# Editing a nanobody against a Cronobacter DUF2750 protein

The nanobody covers an acidic surface on the DUF2750 domain-containing protein of Cronobacter dublinensis. Here a strand with exposed backbone runs beside a hydrophobic patch, flanked by a helix and aspartate-rich loops.

Target sequence: MNISNQEIDVMFKKNAKERYIYFVKKIADWECVWALGDDSGYITTEDDDGKLSLPLWPAKEYAQKCAINEWKNLAVKEISLDELLDDFLPTLIEDDVDVVAF

Starting nanobody: EVQLVESGGGLVQAGGSLRLFCAASGFTVSSSHMAWLRQAPGKRREWVALINRGGSTKYADSVKDRFTISRDNAKNTVSLQMNSLKPEDTAIYFCARGTRRFYSLWGQGTQVTVSS

Computed backbone of the complex, before any changes:
């Protein structure tokens, strides 16, 4: 799947609700999501209360734009919708990790 | 500003013990899931031990009953007590903020070498 740089730039300027709607539509159409990580696992963010959140992106190009600074050496990793539902969500619930759409 | 710094690595004879320390800055270890991982030469980095936010601990089968993860909230540190060390425990040991495969931060690592 190829997303133009113009579409990427427009979507990153949208508010969180608009990005979530786009995210849901894209993963329903393409049946996959994207994350950043390495051979140890997947990168998460942590808020001031210690809550971990796993960022997920609706397309490879969005994840690539976020592989900067501390994340510049991380790989873009595809997660199929089946893997997300059957493997990731149960594990995220057990580990008390939220999911965040780009 | 947020970082993890490991220490306590070194050379030890098989059957010996070693204690690793991880100093955290920029956040509170008591509020976070904290883990130790290791990477042996030529192998993938593997998870070793976890202490969750509630204080419950879990261990990889290969180190269970030999290693103990703990944290010192007053010093804002996490430690890994390693007993009955074997040559196959030789690795770079990493402290991480996160769970078994979901991480937000990890340190540079400290070398542990177990001689026969």
């Amino acid at each position: 799947m190829n997303i133009s740089n113009q579409e990427i730039d427009v979507m990153f300027k949208k508010n969180a609700k608009e990005r979530y709607i786009y995210f849901v539509k894209k993963i329903a159409d393409w049946e996959c999501v994207w994350a950043l990580g390495d051979d140890s696992g997947y990168i998460t963010t942590e808020d001031d209360d210690g809550k971990l959140s796993l960022p997920l992106w609706p397309a490879k190009e969005y994840a690539q734009k976020c592989a900067i600074n501390e994340w510049k050496n991380l790989a873009v990793k595809e997660i199929s919708l089946d893997e997300l539902l059957d493997d990731f969500l149960p594990t995220l619930i057990e580990d008390d990790v939220d999911v965040v759409a780009f | 500003e947020v970082q993890l710094v490991e220490s306590g690595g070194g050379l030890v004879q098989a059957g010996g013990s070693l204690r690793l320390f991880c100093a955290a800055s920029g956040f509170t270890v008591s509020s976070s899931h904290m883990a130790w991982l290791r990477q042996a030469p030529g192998k993938r980095r593997e998870w070793v031990a976890l202490i969750n936010r509630g204080g419950s601990t879990k261990y990889a089968d290969s180190v269970k009953d030999r290693f103990t993860i703990s944290r010192d909230n007053a010093k804002n540190t996490v430690s890994l007590q390693m007993n009955s060390l074997k040559p196959e425990d030789t690795a770079i040991y990493f402290c991480a903020r996160g769970t078994r495969r979901f991480y937000s931060l990890w340190g540079q690592g400290t070398q542990v070498t177990v001689s026969s």

Numbering runs sequentially along each chain, without an antibody scheme. All structures and outcomes are computed rather than measured, so every verdict on binding is a prediction. Each trial edits the current lead, initially the starting nanobody, and is compared with it.

## Trial 1: Arg101→Asn and Tyr103→Gln

In the binder's CDR3, both residues pair with the target strand's backbone. Arg101 also bonds to target Asp87 and Thr91, while Tyr103 rests against target Ser40. Do Arg101→Asn and Tyr103→Gln improve recognition of the target?

Prediction: No, recognition worsens greatly, and no reliable binding arrangement emerges. Losing the salt bridge to Asp87 may contribute, but the edits' effects cannot be separated.

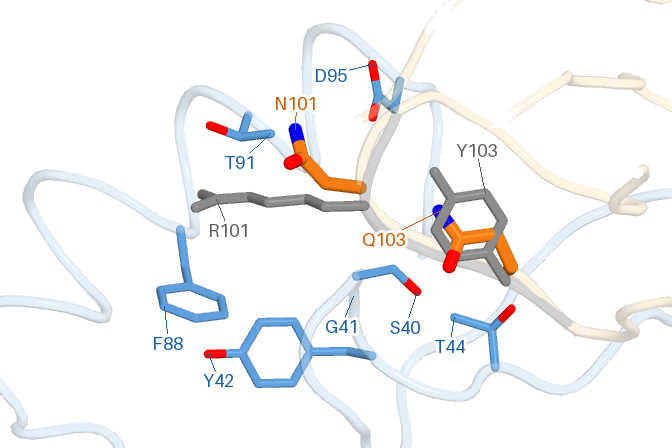
Arg101→Asn and Tyr103→Gln near target Ser40, Tyr42 and Thr91, with old side chains gray, new ones orange and target residues blue. These views use one predicted model apiece and draw its polar contacts as dashes; the text counts only contacts that most of the models share.

## Trial 2: Arg101→Lys

Binder Arg101 forms a salt bridge with target Asp87 and hydrogen-bonds to Thr91 and the Tyr42 backbone. Would the Arg101→Lys variant bind better or worse than the current lead?

Prediction: Neither; about the same, so arginine stays. Lysine keeps the salt bridge and backbone pairing but loses the Thr91 bond, which suggests that bond is dispensable.

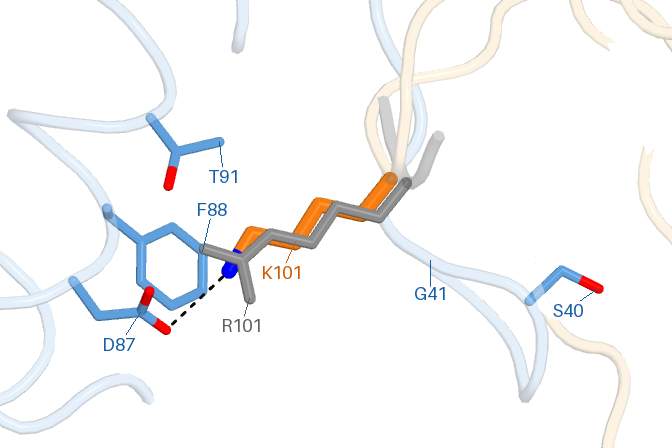
Arg101→Lys beside target Asp87, Phe88 and Thr91.

## Trial 3: Phe102→Lys

Binder Phe102 nestles among target Tyr42, Leu54, Phe88, Thr91 and Leu92. How does Phe102→Lys alter the interaction?

Prediction: It is sharply diminished, and the binder's placement becomes uncertain. Burying a charge in this largely hydrophobic pocket is probably costly, despite the acidic surroundings.

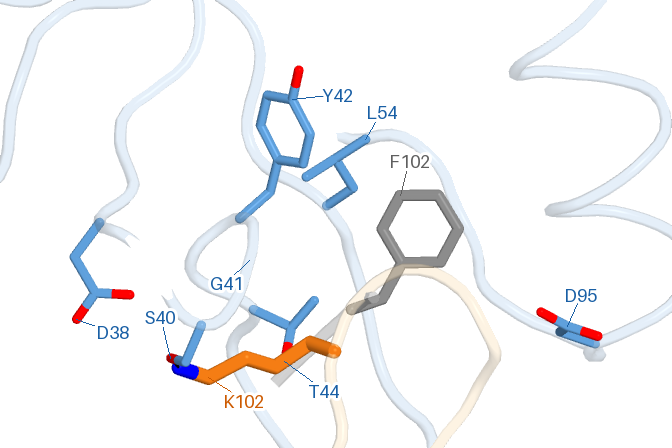
Phe102→Lys with target Tyr42, Thr44 and Leu54.

## Trial 4: Arg101→His and Tyr103→Asn

Binder Arg101 reaches target Asp87, and Tyr103 lies along target Tyr42 and Thr44. Suppose someone swaps in Arg101→His and Tyr103→Asn. Is that an upgrade for binding?

Prediction: No, a large downgrade, with no dependable pose. Mostly neutral histidine is probably a poor partner for Asp87, though either edit could be responsible.

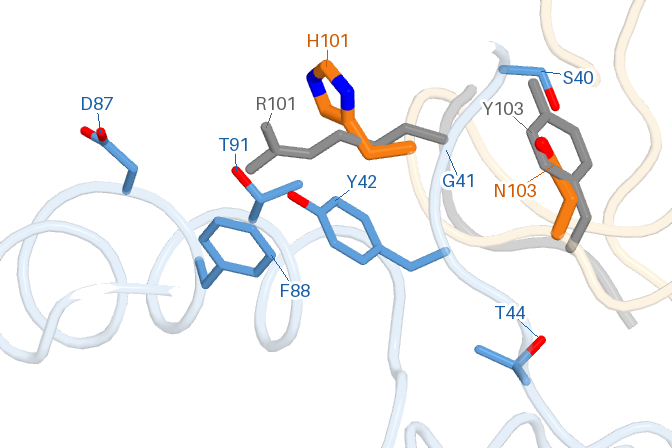
Arg101→His and Tyr103→Asn with target Tyr42, Thr44 and Asp87.

## Trial 5: Thr99→Asn and Tyr103→Met

In CDR3, Thr99 sits against target Asp95 and hydrogen-bonds to it, while Tyr103 touches target Ser40. Do Thr99→Asn and Tyr103→Met confer improved recognition?

Prediction: No, recognition is far poorer. The modelled complex is too uncertain to show which edit does the harm.

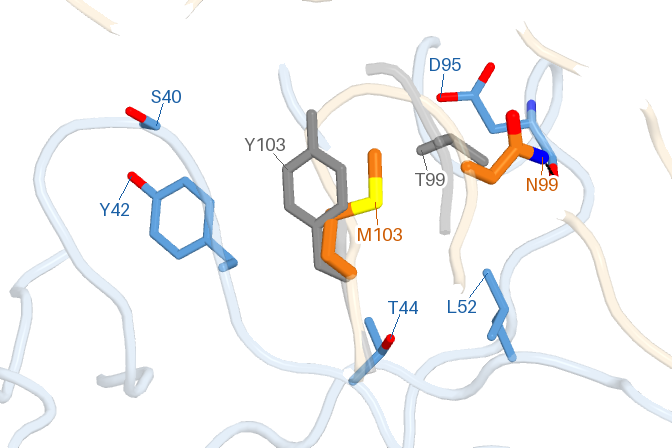
Thr99→Asn and Tyr103→Met with target Ser40, Tyr42 and Asp95.

## Trial 6: Ser32→Trp and Tyr103→Phe

Ser32 in CDR1 hydrogen-bonds to target Glu46, and binder Tyr103 pairs with the target strand. Would a variant with Ser32→Trp and Tyr103→Phe bind better or worse?

Prediction: Worse than the current lead, without a trustworthy pose. Tryptophan may crowd a site suited to serine, although the missing tyrosine hydroxyl could also matter.

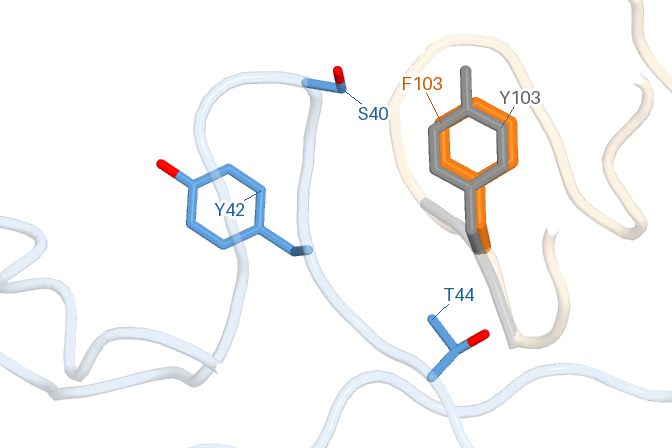
Tyr103→Phe beside target Ser40, Tyr42 and Thr44.

## Trial 7: Ser104→Trp

Ser104 in CDR3 lies against target Thr45, and its backbone bonds to target Thr44. What does Ser104→Trp do to the interaction?

Prediction: It weakens it severely, leaving the docking unresolved. There is probably too little room beside the strand for so large a ring system.

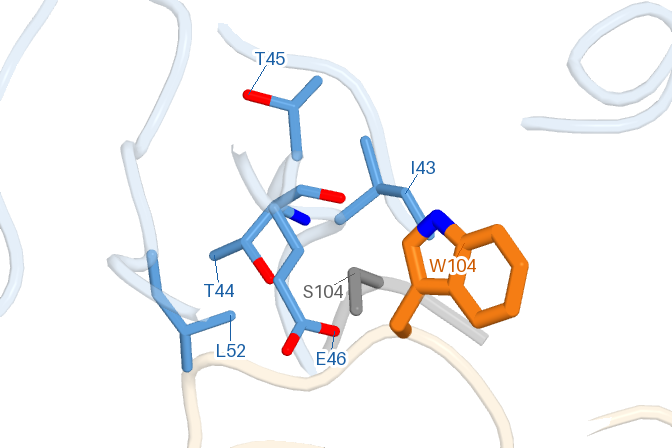
Ser104→Trp with target Ile43, Thr44 and Thr45.

## Trial 8: Arg53→His and Phe102→Thr

Arg53 in CDR2 grazes target Asp49, Gly50, Lys51 and Asp96, while binder Phe102 fills the hydrophobic pocket. Would swapping in Arg53→His and Phe102→Thr be an upgrade?

Prediction: No, a steep downgrade, and no convincing complex forms. Threonine probably leaves the pocket underfilled, but the histidine may share the blame.

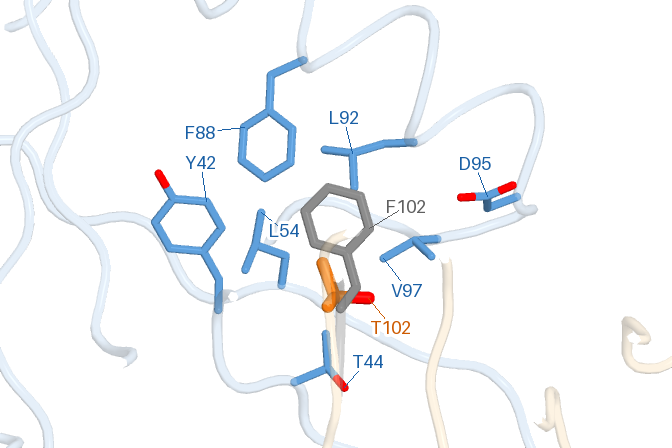
Phe102→Thr among target Tyr42, Leu54, Phe88 and Leu92.

## Trial 9: Ser30→Gly and Ser31→Arg

In CDR1, Ser30 has no lasting target contact, and Ser31 only brushes target Glu46, Asp49 and Gly50. Do Ser30→Gly and Ser31→Arg improve recognition?

Prediction: Yes, recognition improves, and both edits enter the current lead. Gly30 makes no stable contact, while Arg31 lightly touches target Asp48, Asp49 and Gly50. Attraction to this acidic loop is a plausible reason, as is glycine's extra backbone freedom.

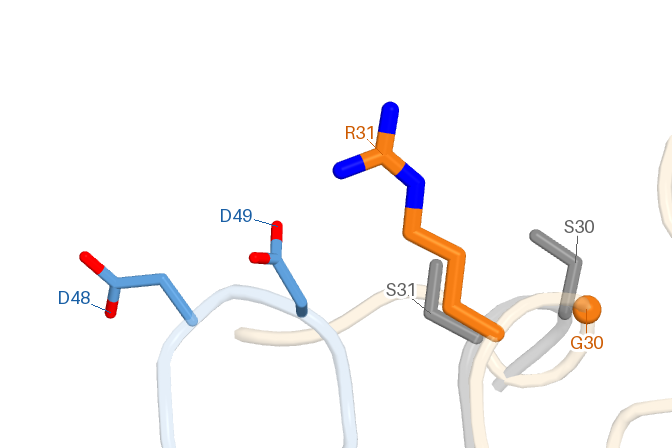
Ser30→Gly and Ser31→Arg with target Asp48 and Asp49.

## Trial 10: Tyr103→Ile

In the current lead, Tyr103 holds target Tyr42 and Thr44 through its backbone. Would the Tyr103→Ile variant bind better or worse?

Prediction: About the same, so tyrosine stays. The backbone bonds persist, binder Arg44 gains a hydrogen bond to the target Asp39 backbone, and binder Ser104 settles against target Thr45. Strand pairing apparently needs no aromatic ring here.

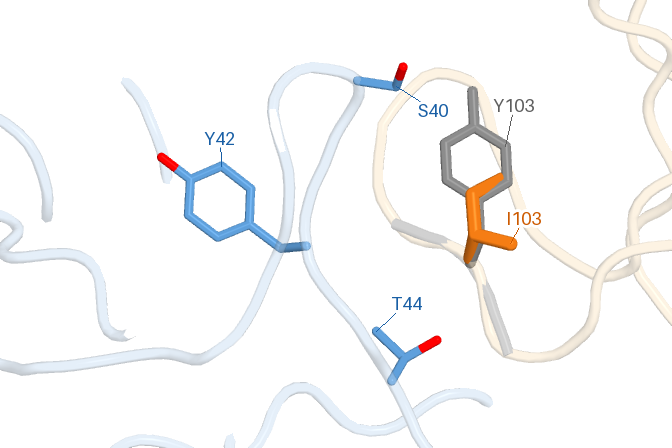
Tyr103→Ile beside target Ser40, Tyr42 and Thr44.

## Trial 11: Tyr103→His

Binder Tyr103 again starts with backbone bonds to target Tyr42 and Thr44. How does Tyr103→His alter the interaction?

Prediction: It is enhanced, and histidine is carried forward. His103 keeps those bonds and fits against target Ser40. Binder Arg44 also bonds to the target Asp39 backbone, but it does so with isoleucine too, making the fit at Ser40 the likelier explanation.

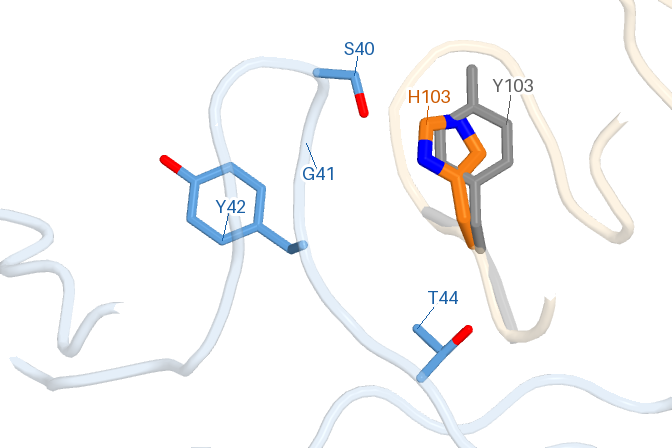
Tyr103→His with target Ser40, Gly41, Tyr42 and Thr44.

## Trial 12: His33→Ser and Arg100→Glu

His33 in CDR1 leans on target Leu52 and bonds to the Asp95 backbone. Arg100 in CDR3 skims target Ser40 and Asp95. Suppose His33→Ser and Arg100→Glu go in together. Is that an upgrade?

Prediction: Yes, an upgrade, and both join the current lead. Ser33 gives up histidine's contacts, Glu100 remains peripheral, and binder Arg31 gains a hydrogen bond to the target Asp48 backbone. These contacts do not readily explain the gain, especially with negative charge added near an acidic surface.

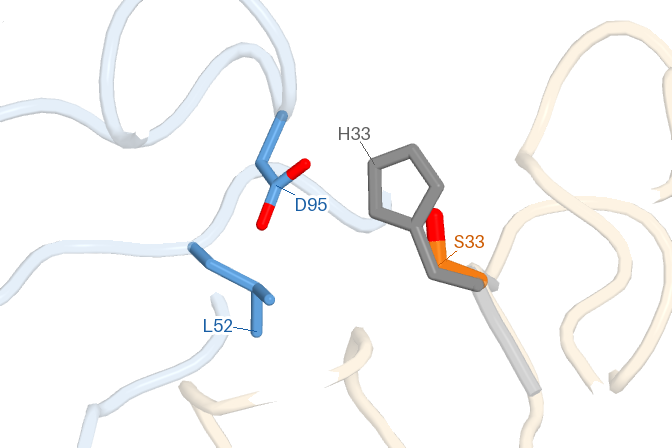
His33→Ser near target Leu52 and Asp95.

## Trial 13: Phe27→Tyr

Phe27 in CDR1 makes only glancing contact with target Glu46. Does Phe27→Tyr confer improved recognition?

Prediction: No, recognition worsens. Tyr27 presses against Glu46 and hydrogen-bonds to it, and binder Ser104 and Trp106 gain strand contacts. However, binder Ser32 loses its Glu46 bond, and binder Arg53 lets go of target Asp49 and Gly50. The new hydroxyl may displace a more useful network.

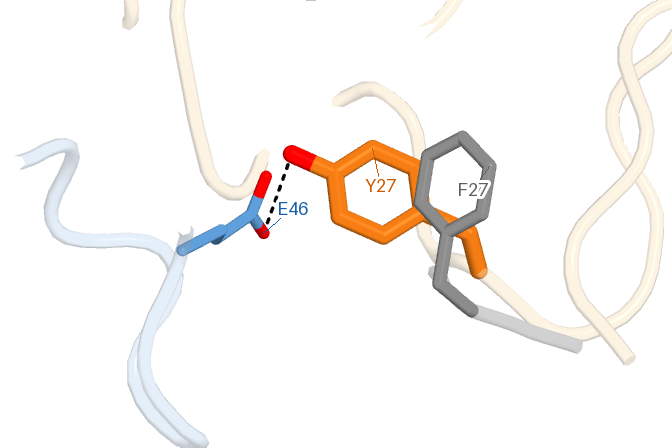
Phe27→Tyr beside target Glu46.

## Trial 14: Arg97→His and His103→Asn

In CDR3, Arg97 forms a salt bridge with target Glu46, and His103 rests on target Ser40. Would a variant with Arg97→His and His103→Asn bind better or worse?

Prediction: Far worse than the current lead. His97 touches target Glu46 and Leu52, but a hydrogen bond replaces the salt bridge. Asn103 keeps the strand pairing without the Ser40 contact, and binder Ser32 and Arg53 lose bonds. Any of these losses could contribute.

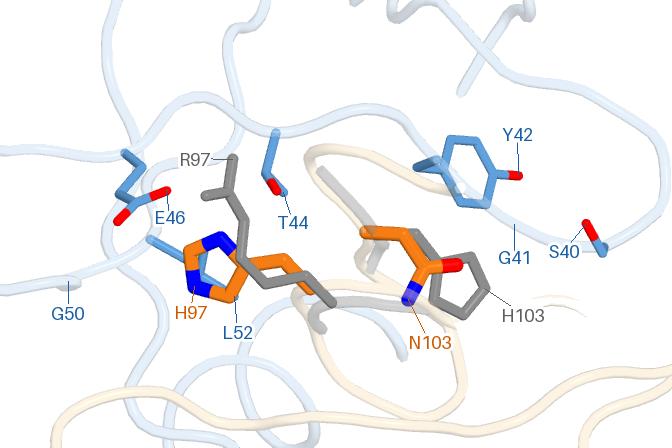
Arg97→His and His103→Asn with target Ser40, Glu46 and Leu52.

## Trial 15: Arg97→Tyr and Ser104→Gly

Binder Arg97 pairs its charge with target Glu46, while Ser104 sits loosely along the target strand. How do Arg97→Tyr and Ser104→Gly change the interaction?

Prediction: It is diminished. Tyr97 bonds to the target Thr44 backbone and lies against Thr45, Glu46 and Leu52, while Gly104 makes little contact. Added packing here and elsewhere apparently cannot offset losing the Glu46 salt bridge and binder Arg53's hold on target Asp49, Gly50 and Asp96.

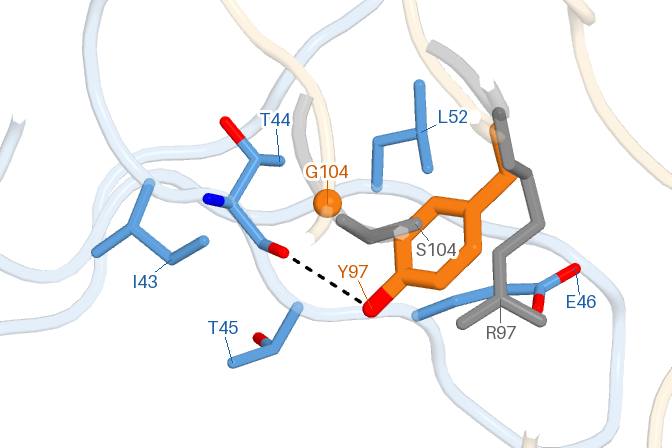
Arg97→Tyr and Ser104→Gly with target Thr44, Thr45, Glu46 and Leu52.

## Trial 16: Gly98→Asp and His103→Met

In CDR3, Gly98 just reaches target Leu52, and His103 contacts target Ser40, Tyr42 and Thr44. Would swapping in Gly98→Asp and His103→Met upgrade binding?

Prediction: No, it is a major downgrade, with no reliable placement. Aspartate may strain the loop or put charge against Leu52, though methionine's part is not isolated.

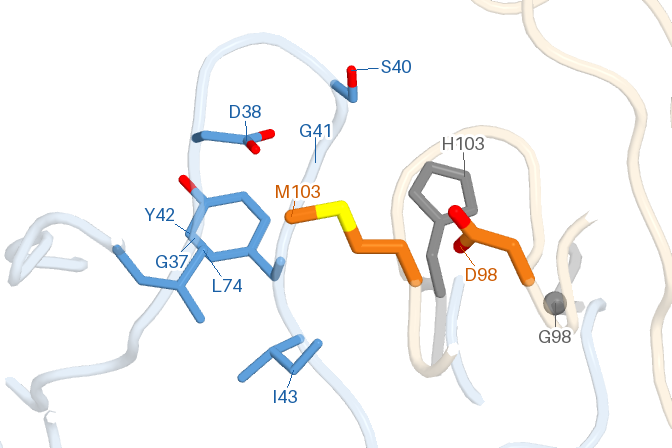
Gly98→Asp and His103→Met with target Ser40, Tyr42 and Ile43.

## Trial 17: Arg97→Lys and Ser104→Thr

Binder Arg97 bridges to target Glu46, and Ser104 grazes the target strand. Do Arg97→Lys and Ser104→Thr improve recognition?

Prediction: No, recognition worsens greatly. Lys97 keeps the salt bridge and touches target Gly50 and Leu52, while Thr104 stays loosely engaged. Binder His103 and Leu105 gain contacts, but binder Arg31, Ser32 and Arg53 lose hydrogen bonds. Arginine's shape may matter beyond its charge, or threonine's branch may shift the loop.

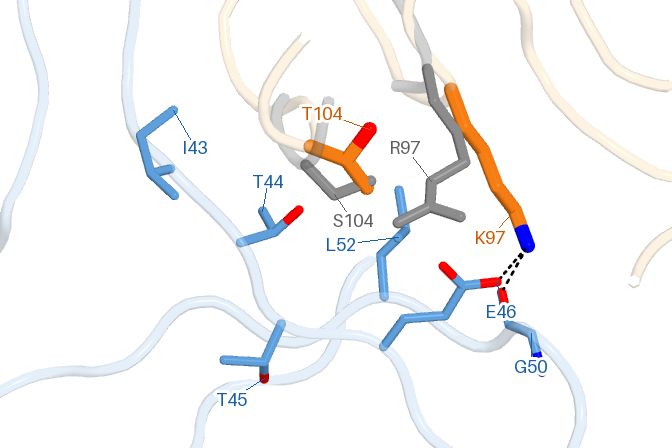
Arg97→Lys and Ser104→Thr with target Thr44, Glu46, Gly50 and Leu52.

## The resulting design

The best design overall comes from trial 12 and carries Ser30→Gly, Ser31→Arg, His33→Ser, Arg100→Glu and Tyr103→His. It is predicted to bind far better than the starting nanobody, and its interface is modelled with confidence.

Final sequence: EVQLVESGGGLVQAGGSLRLFCAASGFTVGRSSMAWLRQAPGKRREWVALINRGGSTKYADSVKDRFTISRDNAKNTVSLQMNSLKPEDTAIYFCARGTERFHSLWGQGTQVTVSS

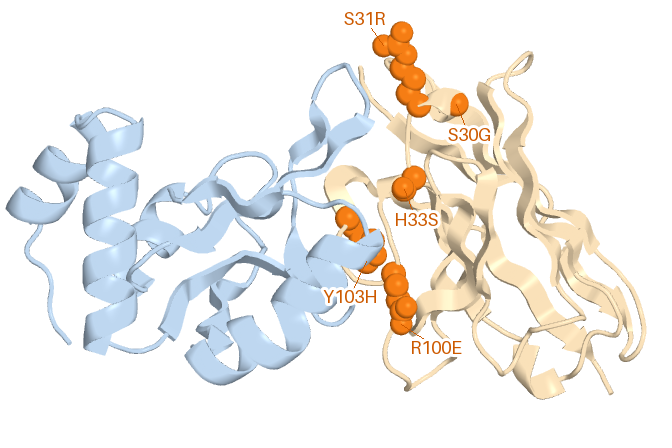
The whole final complex, with the target pale blue, the binder pale orange and side chains that differ from the start as orange spheres.

## What does this target want from a binder?

The predictions favor a CDR3 that pairs its backbone with target Tyr42 and Thr44 and places Phe102 in the hydrophobic pocket. Binder position 101 suits a long positive side chain, arginine or lysine, facing target Asp87. At binder position 103, histidine fares best, with tyrosine and isoleucine about equal.

Around this core, the favored model meets acidic residues with positive ones: binder Arg31, Arg44, Arg53, Lys58 and Arg97 pair with target Asp49, Asp39, Asp96, Glu94 and Glu46, respectively. The binder's small polar Ser32 and Thr99 add hydrogen bonds to target Glu46 and Asp95.

The predictions argue against lysine at binder position 102, great bulk at 104 and tyrosine at 27. Replacing Arg97 also looks risky, although that evidence comes only from paired edits. Extra contacts are not expected to help when they cost the bonds made by binder Ser32 and Arg53.